The starting design is a 66-residue minibinder directed at a gamma-glutamylcyclotransferase from the Terrabacteria group. All structures and binding effects described here come from computation, not from measurement.

Target sequence: MAFYFAYGDRMNAEKMTGSIPGARLVGAGRLDGYRLAFNVNSRAWGGGAANAVPDPRSSVWGVLWELEEHELEHLEPINRGTPEQDRVLDVDIAGPEGVVRARTFAVESQETFVRPTERYFDMLRATAAARGLPDEAIQALDRARDNPQAPAPRI

Starting design: STPREKYERNRRAIAVLQKRAARFLRTGDREEAYQVMFWAKFYMNTKNAEIRRELQAIYDLVKAGL

Structure prediction before any mutation:
């Protein structure tokens, strides 16, 4: 079995199963050592997309999905930077039954902030609430839009 | 994965692909048709003959509608 951690579009079940039809919802997950930021352009949404930026004092909330390993091979990021910026991460996620190793996607963007569209932001906020993510997750979304922080240095 | 977990995954995939096949037939979205055909073939890699037959039916339905 393999796990995928979604903190953007694929927190939504229809979006996730549109990508991987056999995906199974596990529940809420927390990625420590990163913060949520809107600092990647989304062609699909026309504004800033959610990204995970290294930050040792922060966490990113999202949703854990269970897949087969060969299903995971067909999963690609929705929102990309350049090939040099795109990252496939294997990370520890605090889930409902303990810590699991999961794949997630991030972009090593040099942008501090790209304003998300109102539609995209509202969709993320509503999806996080529908998934039962804690108030901390909603506050992190609000902070990422309203009080953006510069990305951490790469090294 | 256990045999039950594989079966449940295949049932979830079939339900999703049936819904998407119906949507293709209503909308004519050819990219959706190609995605349904790809995933139907993908999940046919199973020993369960009932599952293979259902996936083949989805594949054939979508292909005929292209």
């Amino acid at each position: 079995m393999a796990f995928y951690f979604a903190y953007g579009d694929r927190m939504n079940a229809e979006k996730m199963t549109g990508s991987i039809p056999g995906a199974r919802l596990v529940g809420a997950g927390r990625l420590d050592g990163y913060r949520l930021a809107f600092n990647v352009n989304s062609r699909a949404w026309g504004g800033g997309a959610a990204n995970a930026v290294p930050d040792p004092r922060s966490s990113v909330w999202g949703v854990l999905w269970e897949l087969e390993e060969h299903e995971l091979e067909h999963l690609e990021p929705i929102n990309r930077g350049t090939p040099e910026q795109d990252r496939v991460l294997d990370v520890d996620i605090a889930g409902p039954e303990g810590v699991v190793r999961a794949r997630t996607f991030a972009v090593e963007s040099q942008e501090t902030f790209v304003r998300p569209t109102e539609r995209y932001f509202d969709m993320l906020r509503a999806t996080a609430a529908a998934r039962g993510l804690p108030d901390e997750a909603i506050q992190a979304l609000d902070r990422a839009r309203d009080n953006p922080q510069a990305p951490a240095p790469r090294i | 994965s256990t045999p039950r977990e594989k079966y449940e995954r295949n049932r979830r995939a079939i339900a999703v692909l049936q819904k998407r096949a119906a949507r293709f037939l209503r909308t004519g979205d050819r990219e959706e048709a190609y995605q349904v055909m790809f995933w139907a073939k993908f999940y046919m890699n199973t020993k369960n003959a009932e599952i293979r037959r259902e996936l083949q039916a989805i594949y054939d339905l979508v292909k005929a509608g292209l």

The binder lays two helices across the target loop I20–A23 and its surroundings. From helix 1, A13 and V16 rest on target P21, R12 and R20 hydrogen-bond to the target backbone, and R9 pairs with target E68 and E71. Helix 2 presents F38, W39, F42 and Y43 to the loop and to target H70, E71 and H74. Binder S1 adds a hydrogen bond to target E68. This design is the first reference, the best so far against which a mutant is compared.

## Mutant 1: R9A

Binder R9 lies against target G22 and E68 and forms salt bridges with E68 and E71. With alanine there, predicted affinity falls sharply. No reliable binding geometry emerges, probably because a methyl group cannot reach across this patch.

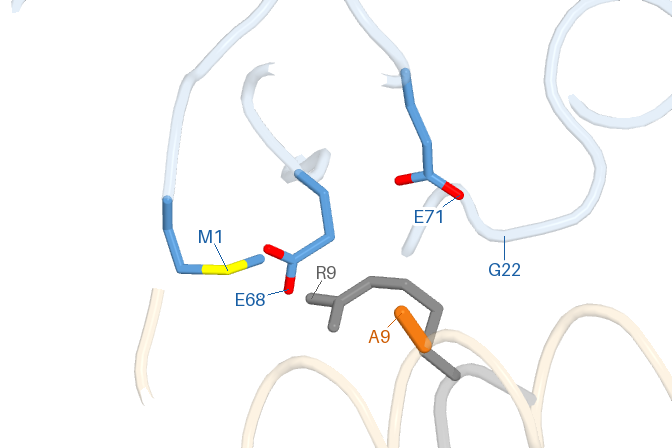
R9A near target G22, E68 and E71, with the old side chain gray, the new one orange and target residues blue. Here and below, any dashes link polar atoms that lie close in one sampled model; the description keeps to bonds found in a majority of the models.

## Mutant 2: Y43F

Binder Y43 touches target P21 and E71 and hydrogen-bonds to E71 and the G22 backbone. Phenylalanine is strongly disfavored by the calculation, and the docking becomes uncertain. Only the hydroxyl is missing, which suggests that its hydrogen bonds anchor helix 2.

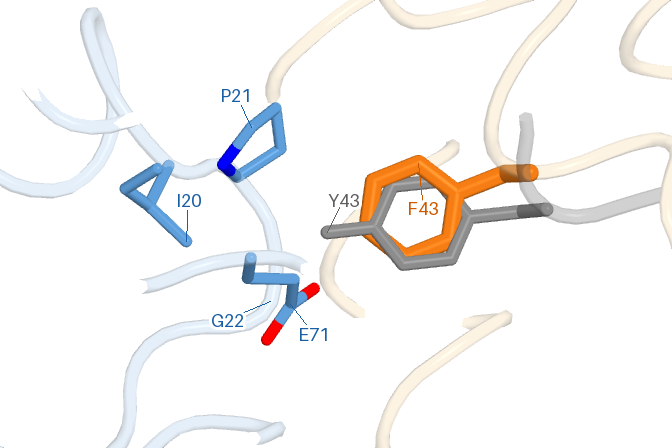
Y43F beside target P21, G22 and E71.

## Mutant 3: Y43V

Valine now replaces the same tyrosine, with its ring against target P21 and its bonds to G22 and E71. The mutant scores below the reference and has no dependable placement. The missing hydroxyl is again a likely cause, though it is unclear why valine costs less than phenylalanine.

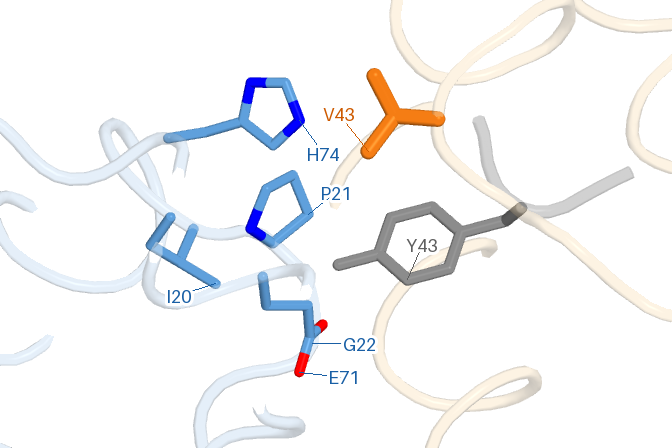
Y43V laid onto the reference pose, with target P21, G22 and E71.

## Mutant 4: R9K

Lysine replaces the arginine that bridges target E68 and E71. Predicted binding is reduced, and the complex is poorly defined. Positive charge alone appears insufficient, so side-chain shape may matter too.

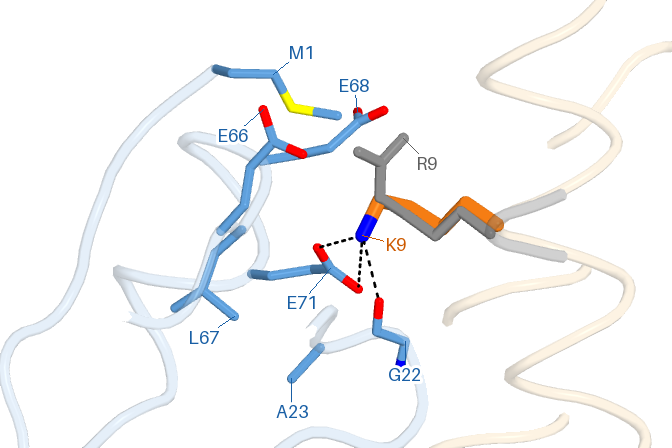
R9K among target G22, E68 and E71.

## Mutant 5: F38Y

Binder F38, which leans on target H74, gains a hydroxyl. Predicted binding is essentially unchanged. Y38 keeps the contact and adds a hydrogen bond to H74, perhaps merely trading one with water. F38 stays.

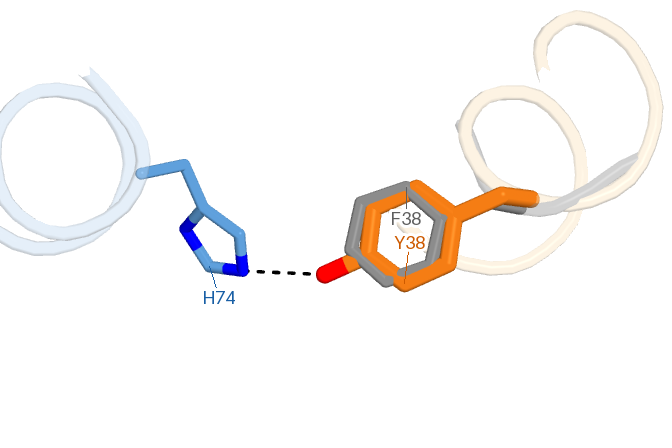
F38Y next to target H74.

## Mutant 6: R12L

Binder R12 hydrogen-bonds to the target G22 backbone and lies along target R24. The leucine mutant scores far below the reference and cannot be placed with confidence. Leucine has no side-chain donor, so the lost backbone bond is a plausible cause.

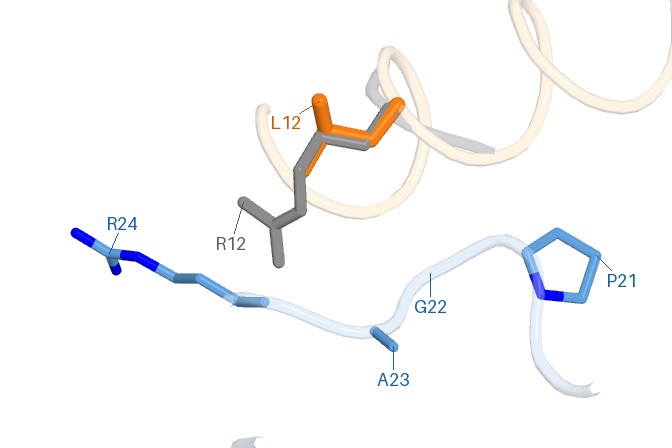
R12L near target G22 and R24.

## Mutant 7: R9M

Methionine takes the place of binder R9, which contacts target G22 and pairs with E68 and E71. Predicted affinity rises substantially, and this becomes the reference. M9 touches G22, E68, H70 and E71 without any salt bridge. Its long, flexible chain may fit this surface while avoiding the cost of stripping water from a charge.

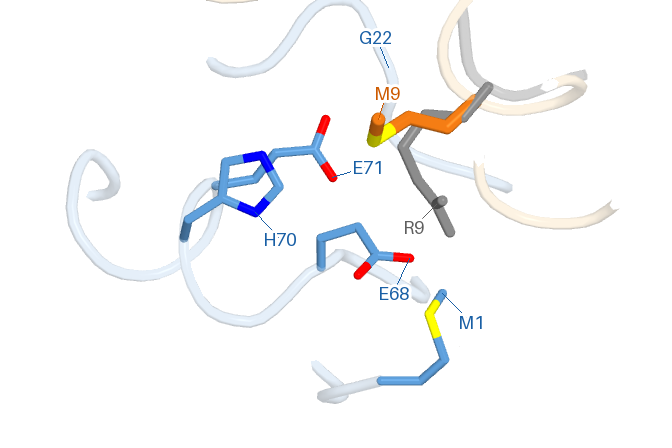
R9M against target G22, E68, H70 and E71.

## Mutant 8: R20M

In the new reference, binder R20 only grazes target G18. Its replacement by methionine is favored by the calculation and is carried forward alongside M9. M20 also just brushes G18. Elsewhere, binder F38 regains its contact with target H74, and binder R23 loses a salt bridge to target E14. The local contacts do not explain the gain.

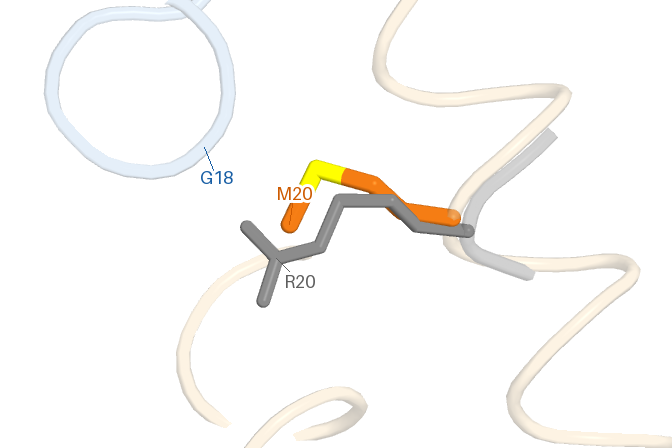
R20M beside target G18.

## Mutant 9: W39Q

Binder W39, here changed to glutamine, spans target I20, P21 and H74. Predicted binding is greatly reduced, with no convincing arrangement of the two chains. A smaller, polar amide probably cannot cover the surface that the indole does.

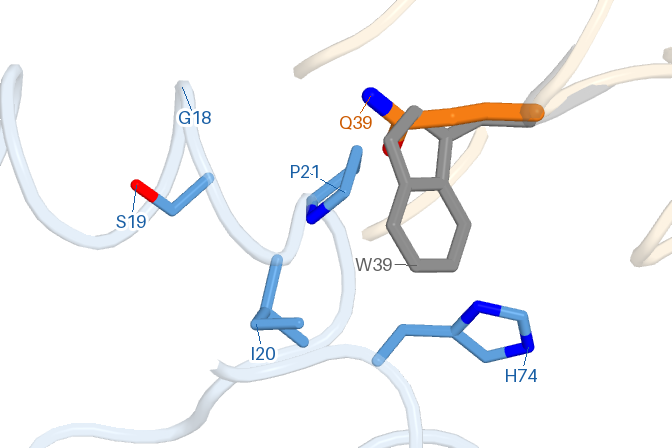
W39Q superimposed on the reference pose, with target I20, P21 and H74.

## Mutant 10: M9R

Binder M9, now touching target G22, E68 and E71, returns to arginine while M20 remains. The mutant scores above the reference and succeeds it. R9 contacts G22 and restores both salt bridges, which suits this acidic patch. The preference has reversed since R20M entered, hinting that it depends on the background, but the contacts do not show why.

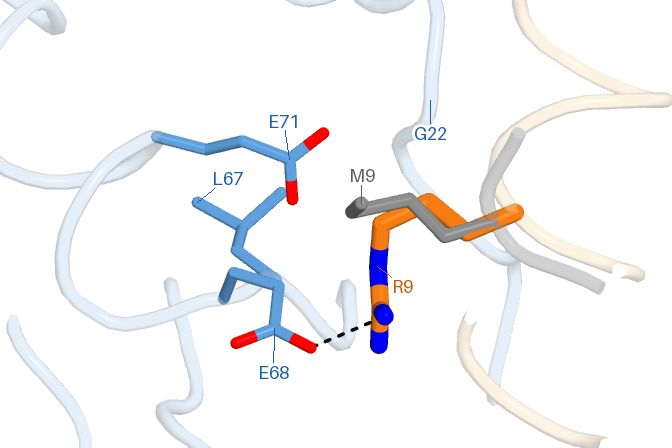
M9R with target G22, E68 and E71.

## Mutant 11: A13F

Phenylalanine replaces binder A13, which sits against target P21. The calculation heavily disfavors it and finds no trustworthy docking. Where a methyl group already reaches the proline, a ring likely pushes the partners apart.

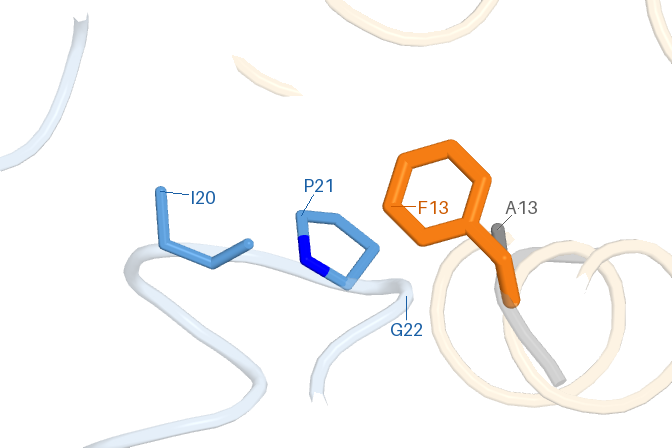
A13F overlaid on the reference pose, near target P21.

## Mutant 12: V16I

Binder V16 meets target T17 and P21, and isoleucine extends it by one carbon. Predicted affinity falls. I16 touches the same two residues, so the contacts give no clear reason, although crowding is possible.

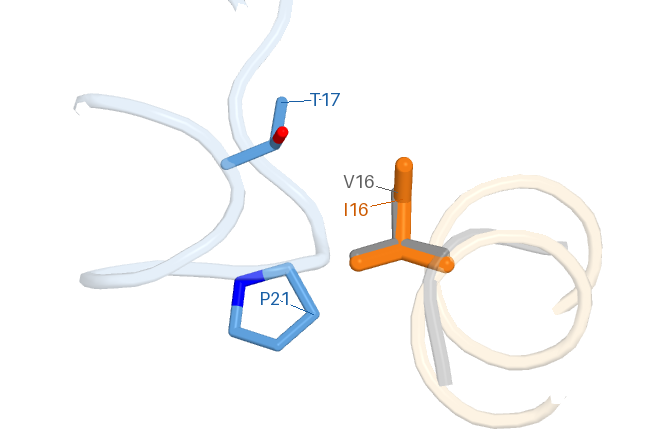
V16I against target T17 and P21.

## Mutant 13: W39L

Leucine replaces the tryptophan that covers target I20, P21 and H74. This mutant scores far below the reference. L39 retains only P21, and a new hydrogen bond from binder Q35 to the target G18 backbone does not compensate. Hydrophobicity without breadth seems inadequate here.

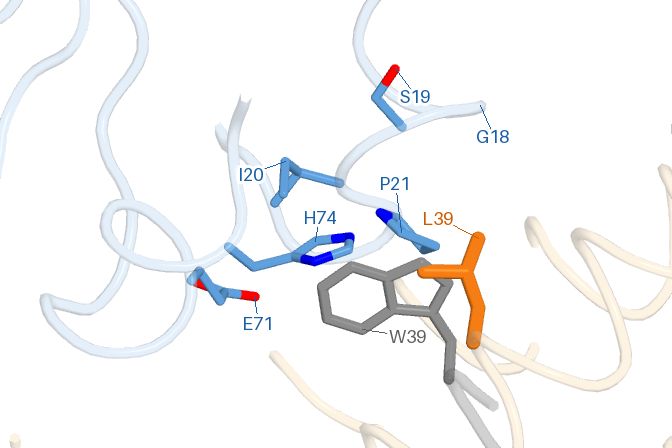
W39L near target I20, P21 and H74.

## Mutant 14: F42Y

Binder F42, nestled against target H70, E71 and H74, becomes tyrosine. Predicted affinity holds about level, and F42 is kept. Y42 hydrogen-bonds to target E68 and still touches H70 and E71, but leaves H74. Binder S1 loses its own bond to E68, while binder R9 and W39 pick up target M1 and E71, respectively. Gains and losses may cancel.

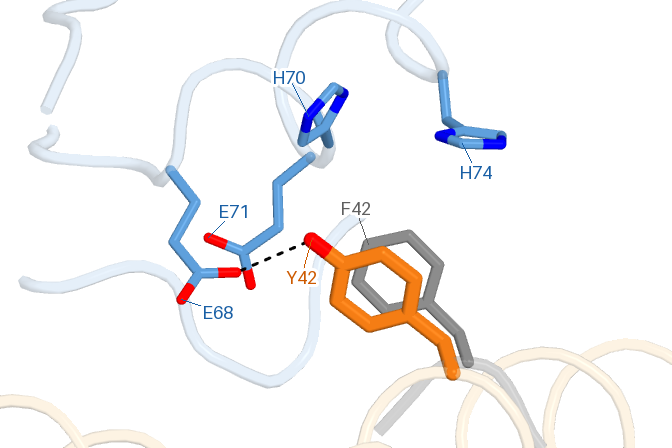
F42Y among target E68, H70, E71 and H74.

## Mutant 15: E5L

Binder E5, in helix 1, makes no lasting contact with the target. With leucine, predicted binding is practically unchanged. L5 likewise stays clear, as expected outside the interface, and is not adopted.

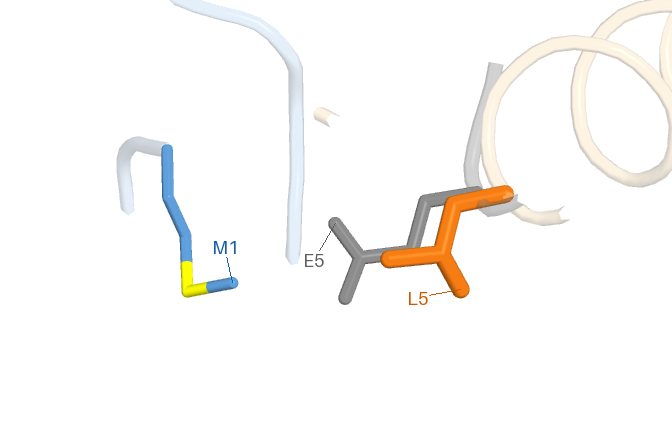
E5L with target M1.

## Mutant 16: W39M

Methionine stands in for binder W39 over target I20, P21 and H74. Predicted affinity falls steeply. M39 reaches P21 and H74 but misses I20, while binder Q35 gains hydrogen bonds to the target G18 and S19 backbone. As with glutamine and leucine, the indole's broad face is probably what is lacking.

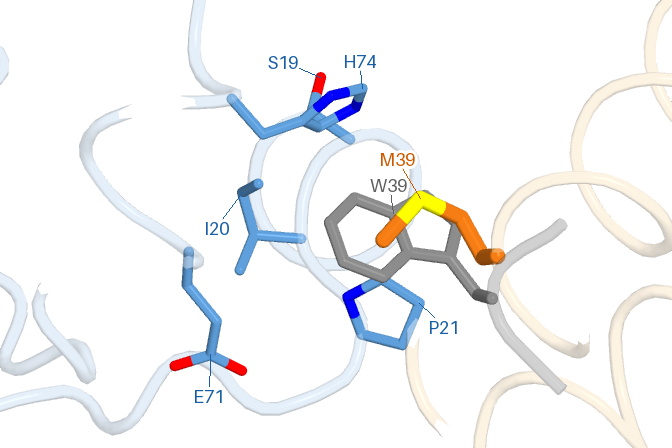
W39M near target I20, P21 and H74.

## Mutant 17: L17P

Binder L17, which rests on target P21 in the reference, is changed to proline. Predicted binding is severely reduced, and the binder's position is unresolved. Proline lacks a backbone NH and likely distorts helix 1, besides removing the leucine's contact.

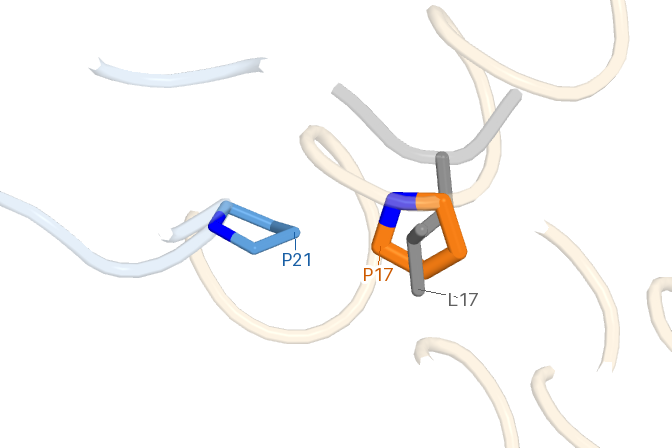
L17P placed on the reference pose, beside target P21.

## The final design and what the target wants

The best design is mutant 10, which differs from the start only by R20M. It scores far above the starting design, with a confidently predicted interface, although M20 makes no steady target contact that would account for this.

Final design: STPREKYERNRRAIAVLQKMAARFLRTGDREEAYQVMFWAKFYMNTKNAEIRRELQAIYDLVKAGL

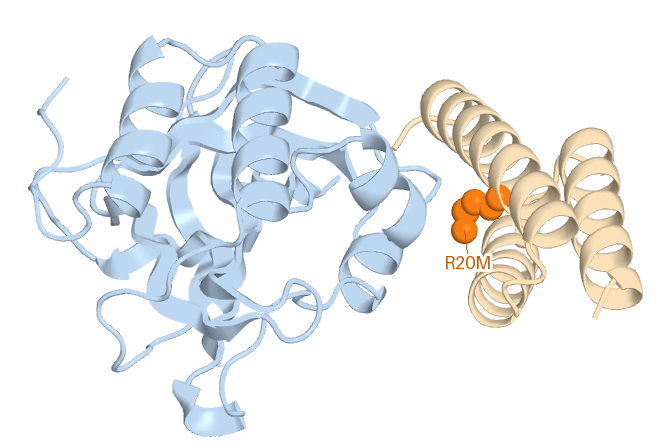
The final complex, with the target pale blue, the binder pale orange and the changed side chain, M20, as orange spheres.

The predictions favor a close nonpolar fit around target P21, supplied by binder A13, V16, L17, W39 and Y43. They prefer a small side chain at 13, valine over isoleucine at 16, and tryptophan at 39 to span target I20, P21 and H74. Hydrogen bonds appear to secure this core, with binder R12 and Y43 engaging the target G22 backbone and Y43 also reaching E71.

Facing target E68 and E71, binder position 9 does well with arginine or methionine, and arginine is preferred once position 20 is methionine. Near target H74, binder positions 38 and 42 accept either phenylalanine or tyrosine, with no predicted reward for the extra hydrogen bond. The calculations argue against alanine or lysine at 9, losing the donor at 12 or 43, adding bulk at 13 or 16, shrinking W39, and placing proline at 17 within helix 1.